# Nanobody variants against the carboxyltransferase MADC

The target is malonyl-S-ACP:biotin-protein carboxyltransferase MADC from Malonomonas rubra.

Target sequence: AKWTELQDKSFLEATARERAVGIVDEGTFTEFCGPFDKIYSPHLPLMGEAIEYDDGLVAGVGKIGKKPIFVISQEGRFIGGSIGEVSGAKMVKTIQLASDLYEEMVSEKPDLPEEMRPAVVISFETGGVRLHEANAGLLAHAEVMDQIQNCRGRVPIISLIGSRVGCFGGMGFVAAATDVIIMSQFGRLGLTGPEVIEQEMGKDEFDASDRALVYRTTGGKHKYIIGDCNYLAADSIRSFRETTTAVLQKPMEEIETFRRIGSMEKIKEQIELVKLSVSLKPKDSMDVWAHAGNENPESLINMTLDEFLAQAKRLKA

Starting nanobody, numbered sequentially along the chain: EVQLVESGGGVVQPGRSLRLSCAASGFRFSSKTMDWVRQAPGKGLEWIGNIYHSGRTQYNPSLKSLVTISRDDSTNTLYLQMNSLRAEDTAIYYCAKGTPLWEAITKGRAMDYWGKGTLVTVSS

Co-folded model of the target and the binder:
């Protein structure tokens, strides 16, 4: 009943925990508790020695069908979803556990069925690194990237972006390194937040309070058109869950073809581009869509999801 | 039947090193996570660390600089190297077999089989 009600809930308005619980099958979610560095082992929380502390990040496991799903869900209501020492460690360890499980499973059964392959799902909601813990947060970004690389070819990692805060800062780069990015039209993905853009460019050139402008430059429709995300979902937990499920039914070799960043060299290149483009130039999706051959780009903003996907497929061909 | 037999314990002077061994049988050792746990007199169990089938290790942060866990899959043997031993390291040291990871995560059983332990006494 409660899980069923979550399925119709707006992904934008949901809490991190509601998103995590709702993405996996009913009754299968088990949340990790406490900081991983202080837990000392992936086994110790299960022995009752865990320290209960989420640091704005929900992490746990569940299932979609037979497939184990490791879930990471950020809570923007907690310090803007910023990444600190504890939340960073939880993210790193959760991804590491997924790869550990995969290795154990194939060591027991080398011809592991795809339906049983573990996966990671990350629901982003963050403005970036927590300033009070900046060194630990930056290290965590590097460690997360290492774990994403370690999972390549073995454990698919799906990014979900549709939350209120969006996915900004270093985590935008992390999302780009995962295998598949699913956004809603309300999702926002970028390396610098709209308020920082406004500070650098002045309100006359970029007004961060102008919600339509923000969505035209960082939003899911724009990101889908330019290939920065792979799928659009409606703004409901059900739509994100159904899209995630459909993606994870694909063989790993097909999922790998969606990857935006395929090597550490490309990841480093993206880091350097971020450093050079901190002051984002004021170009919105209208200019990109017009350049890509859409002669009436303003109409794309108001289309239904289905109409937009049909138009977008034509532009990407 | 699963058997875990620890050895190498005894009396050792403070500041010295000691290597404990755990002989395993009755299961496919090379595919299992293995753990070391200790219990000092009058205290509860303290997890020392583990080693995955891949060779990757994790340690209790309070002991990380003092211990090294290794495995030899050809002899089905788990090792614990302890350095710079102190009187507070006096304990019974247990070898344990990790529960399959999914079961450990979801059902709360981290270790399903234990050895009888080997006593280490650090004393001048």

Every structure and binding outcome here is a computed prediction, not a measurement.

## 1. Positions 56 and 58

Mutating R to Y at position 56 and Q to H at position 58 gives a slightly poorer predicted binder than the start, which remains the incumbent. Binder R56 hydrogen-bonds to target Q96 and forms a salt bridge with D100, while binder Q58 only grazes Q96. Tyrosine cannot supply that positive charge, a plausible cost, though the new pose is too uncertain to interpret.

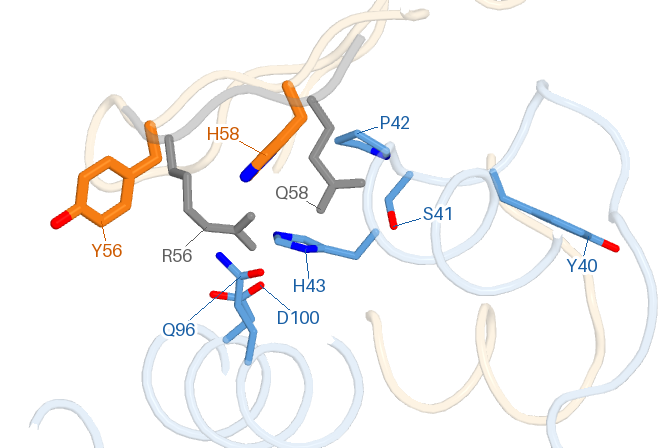
The mutations R to Y at position 56 and Q to H at position 58, with old side chains gray, new ones orange and target residues, including Q96 and D100, blue. Only one of the repeated predictions is pictured each time, with dashes for its possible hydrogen bonds; a bond that most other predictions lack is treated as absent in the text.

## 2. Positions 52 and 105

With Y to R at position 52 and I to F at position 105, predicted affinity is lower, and the incumbent stays. Binder Y52 rests against target D100, and binder I105 sits in a hydrophobic patch formed by target F32, V61, F70 and L97. The mutant has no reliable pose; either losing the ring at 52 or crowding the patch could be responsible.

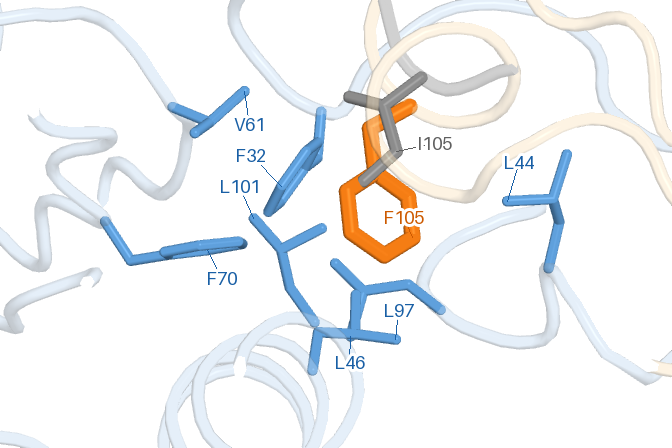
I to F at position 105, with target F32, V61, F70 and L97.

## 3. Positions 105 and 111

The design with I to A at position 105 and M to L at position 111 comes out far behind in the prediction and is dropped. Its placement is unresolved, but alanine is probably too small to cover the hydrophobic patch. Binder M111 has no consistent target contact, although an indirect effect remains possible.

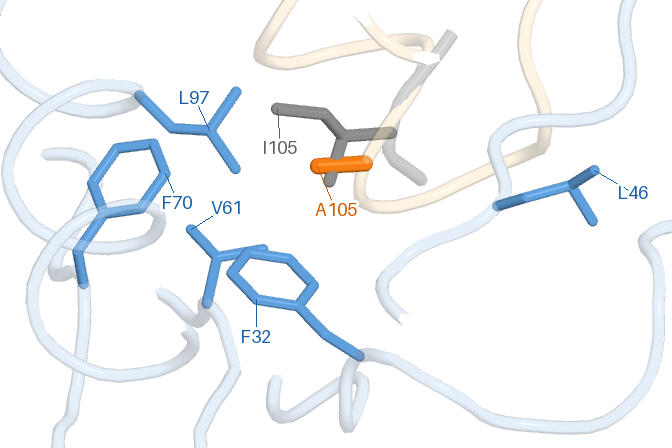
I to A at position 105, with target F32, L46, V61, F70 and L97.

## 4. Positions 50 and 105

Changing N to Y at position 50 and I to L at position 105 yields a better predicted binder, which becomes the incumbent. Leucine meets the same target residues as isoleucine. Binder N50 brushes target P42 and H43, whereas Y50 finds no lasting partner. The pose shifts, and leucine's branching may suit the patch, but the contacts alone do not explain the gain.

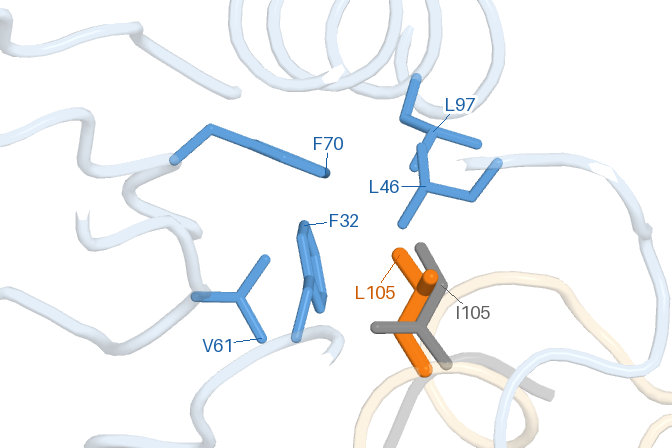
I to L at position 105, with target F32, L46, V61, F70 and L97.

## 5. Positions 50, 54 and 58

This design combines Y to N at position 50, S to H at position 54 and Q to I at position 58, and is expected to be a weaker binder. The incumbent is kept.

In a shifted pose, binder N50 and I58 lie against target P42, and binder H54 reaches target E103. Binder S31 moves from target E108 to S107, while hydrogen bonds to the target backbone are gained by binder R28 and lost by H53. These exchanges offer no clear cause, and show that new contacts need not raise predicted affinity.

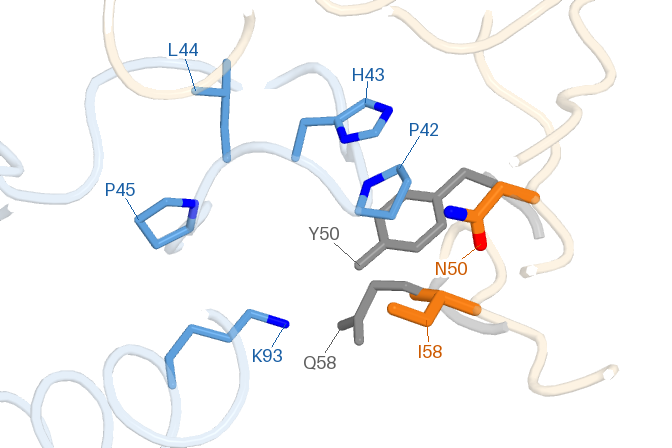
Y to N at position 50 and Q to I at position 58, with target P42, H43, P45 and K93.

## 6. Position 106

A single mutation, T to N at position 106, makes predicted affinity far lower and is not retained. Binder T106 only skims target T30 and V61, yet the mutant has no dependable pose. Such light contact does not account for the loss; threonine may help shape the CDR3 loop.

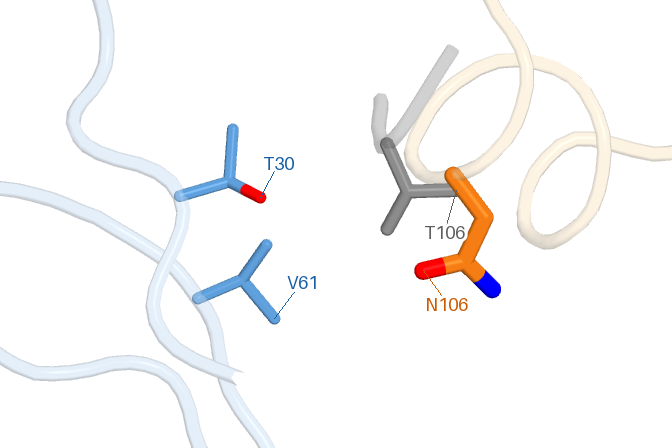
T to N at position 106, with target T30 and V61.

## 7. Positions 101, 102 and 109

Together, L to H at position 101, W to Q at position 102 and R to L at position 109 give a far poorer predicted binder. In the incumbent, which stays, binder L101 presses against target D100 and L101, and binder W102 covers target V61, K63, P68 and L101. Binder R109 hardly reaches target P42. Polar replacements at 101 and 102 probably undermine the nonpolar packing, though the new pose is unreliable.

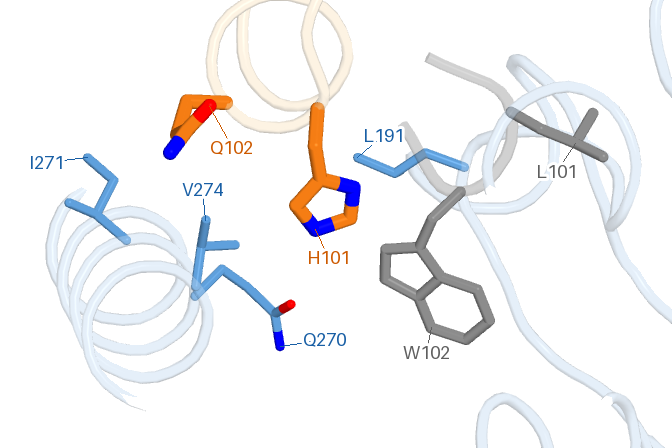
L to H at position 101 and W to Q at position 102, with the old binder overlaid on the new pose and target L191, Q270, I271 and V274 drawn.

## 8. Positions 32, 33 and 58

Predicted affinity is higher with K to Y at position 32, T to Y at position 33 and Q to E at position 58, and all three enter the incumbent.

At binder position 32, a salt bridge to target E108 gives way to a hydrogen bond and packing. Binder Y33 touches and hydrogen-bonds to target H43, where threonine had no regular partner. Binder E58 turns a glancing contact with target K93 into a salt bridge. As the pose shifts, binder S31 and R56 gain hydrogen bonds to target S107 and Q96, respectively. Both charge pairing and broader aromatic surfaces may contribute.

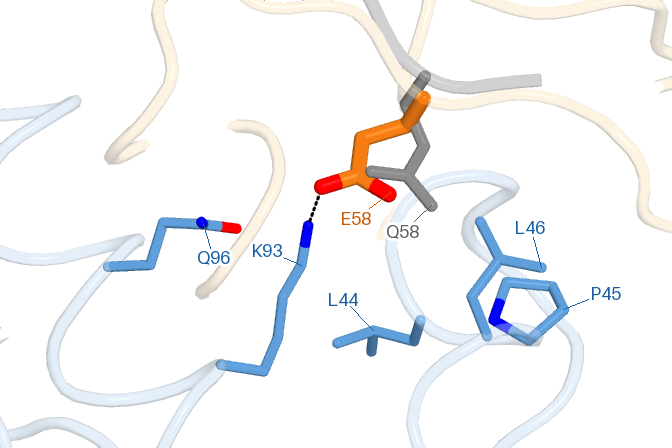
Q to E at position 58, with target P45, L46, K93 and Q96.

## 9. Positions 32, 58 and 104

Mutating Y to K at position 32, E to Q at position 58 and A to G at position 104 puts the design far behind in the prediction, so the incumbent stands. No trustworthy pose emerges. The reversions remove the ring against target E108 and the charge facing target K93. Binder A104 has no persistent contact, but glycine could loosen CDR3.

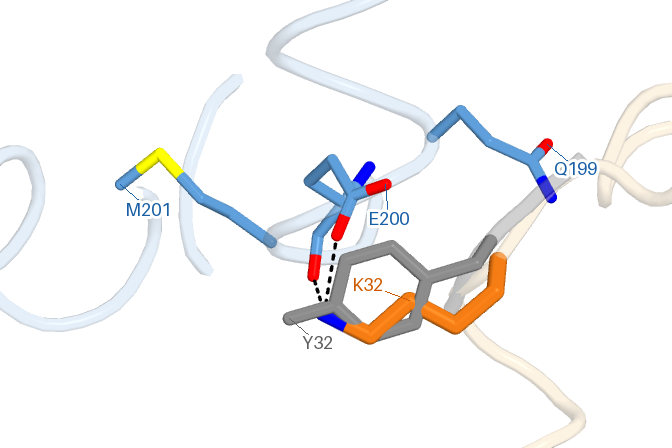
Y to K at position 32, with the old binder overlaid on the new pose and target Q199, E200 and M201 drawn.

## 10. Positions 101 and 102

With L to N at position 101 and W to H at position 102, the design is expected to be a much weaker binder and is set aside. Its pose is uncertain. The hydrogen bond from binder L101 to target E104 uses the binder's backbone, which asparagine also offers, so lost hydrophobic surface at these two positions is the likelier explanation.

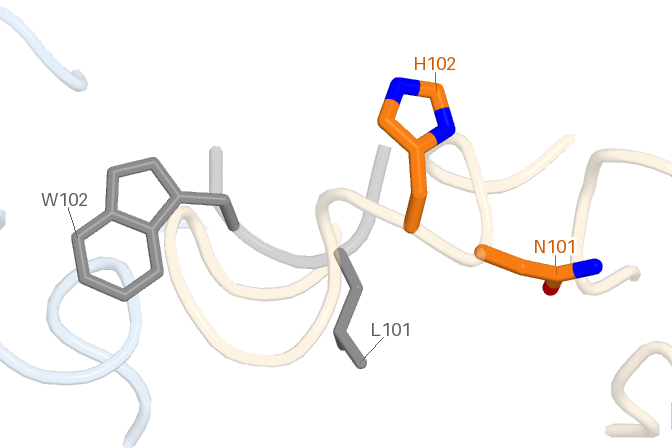
L to N at position 101 and W to H at position 102, with the old binder overlaid on the new pose and no target residue near enough to draw.

## 11. Positions 105 and 110

The pairing of L to F at position 105 and A to I at position 110 has far lower predicted affinity, leaving the incumbent in place. Binder L105 nestles against target F32, F70 and L97, and binder A110 against target P42. Both replacements add bulk and may crowd these sites, but there is no credible pose to check.

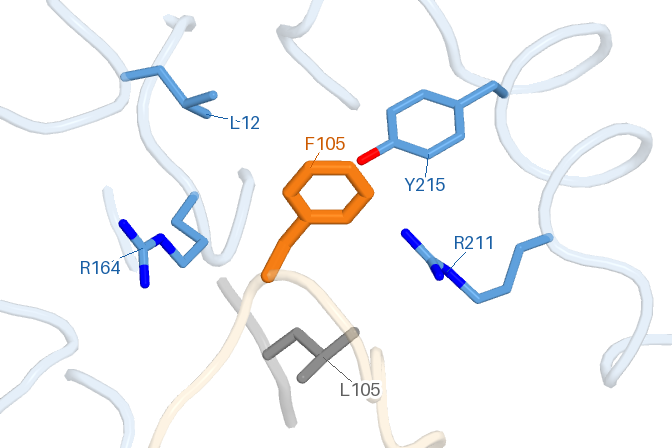
L to F at position 105, with the old binder overlaid on the new pose and target L12, R164, R211 and Y215 drawn.

## 12. Positions 35 and 102

Changing D to H at position 35 and W to Y at position 102 produces a far better predicted binder and a new incumbent.

Binder Y102 keeps tryptophan's contacts with target V61, K63, P68 and L101, giving up G62. Neither residue at binder position 35 engages the target consistently. The pose shifts: binder R28 gains a salt bridge with target E108, binder Y32 meets target E104, and binder Y33 leaves target H43. A smaller aromatic may let the nanobody settle differently, or H35 may act indirectly; their effects cannot be separated.

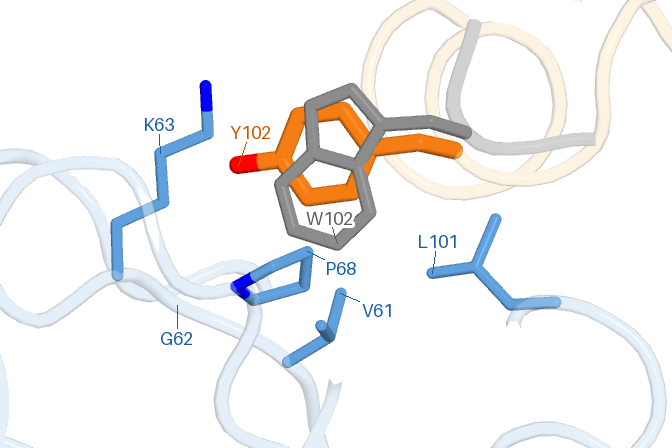
W to Y at position 102, with target V61, G62, K63, P68 and L101.

## 13. Positions 32 and 105

A design carrying Y to R at position 32 and L to I at position 105 comes out far behind in the prediction and is discarded.

Binder R32 forms salt bridges with target E104 and E108, but tyrosine's packing disappears, as do the salt bridge from binder R28 and hydrogen bond from binder S31 to E108. Binder I105 gains target V61 but loses target F32 and the backbone hydrogen bond to target H43. Arginine may compete with its neighbours, isoleucine may fit less well, or both.

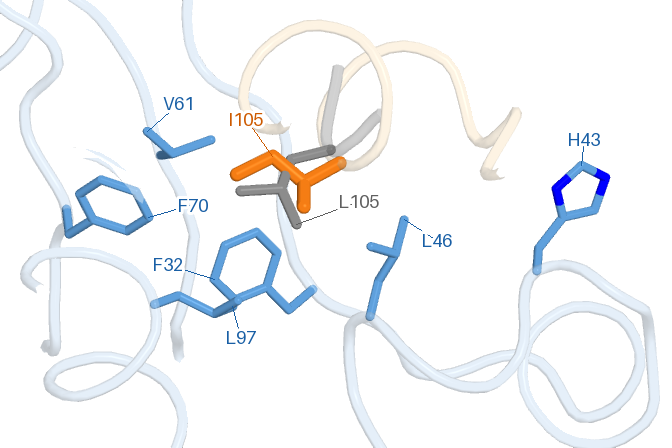
L to I at position 105, with target F32, H43, L46, V61 and F70.

## 14. Positions 52 and 108

Predicted affinity is far lower after Y to R at position 52 and G to L at position 108, and neither is kept. Binder Y52 lies against target D100 and E103, hydrogen-bonding to E103 and the backbone of D100. Despite its complementary charge, arginine may not reproduce that fit, and leucine at 108 could distort CDR3 near target P42. The mutant's placement is too doubtful to tell.

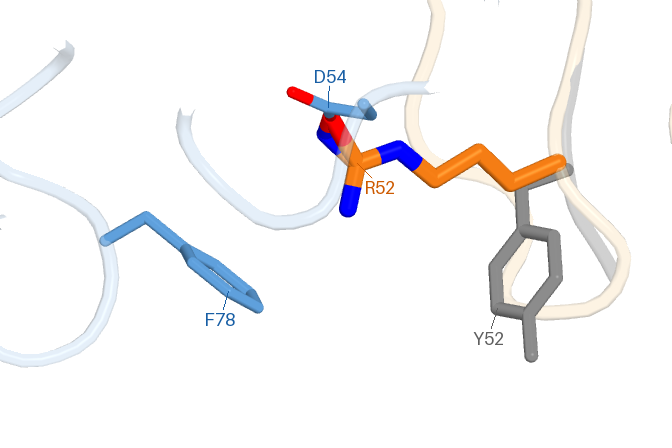
Y to R at position 52, with the old binder overlaid on the new pose and target D54 and F78 drawn.

## The overall best and what the predictions favor

Design 12 ranks highest and is a far better predicted binder than the start. It carries Y32, Y33, H35, Y50, E58, Y102 and L105.

Its sequence: EVQLVESGGGVVQPGRSLRLSCAASGFRFSSYYMHWVRQAPGKGLEWIGYIYHSGRTEYNPSLKSLVTISRDDSTNTLYLQMNSLRAEDTAIYYCAKGTPLYEALTKGRAMDYWGKGTLVTVSS

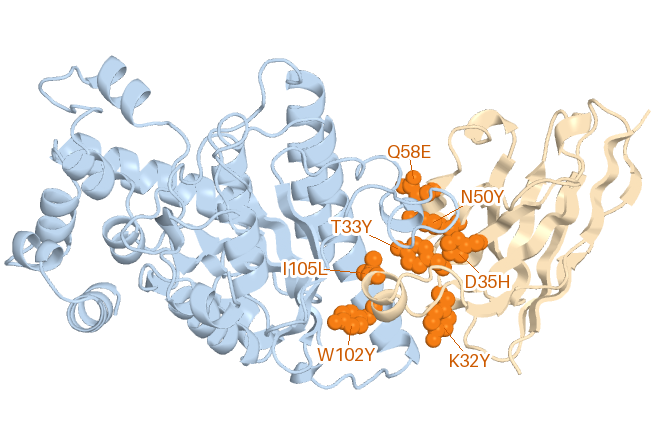
The final complex, with the target pale blue, the binder pale orange and side chains that differ from the start as orange spheres.

In CDR3, the predictions favor closely fitted hydrophobic side chains: leucine at 101 against target L46, L97 and L101, tyrosine at 102 over target V61 and P68, and leucine at 105 against target F32, L46 and F70. They also favor threonine over asparagine at 106, the only comparison made in isolation.

Along the target's helical face, they favor tyrosines at binder positions 32, 33 and 52, which combine packing with hydrogen bonds to acidic residues. Complementary charges complete the interface, pairing binder R28, R56 and E58 with target E108, D100 and K93, respectively.

Judging from combined mutations, the predictions disfavor asparagine or histidine at 101, glutamine or histidine at 102, alanine or phenylalanine at 105, and arginine in place of tyrosine at 32 or 52, even though the facing surface is acidic.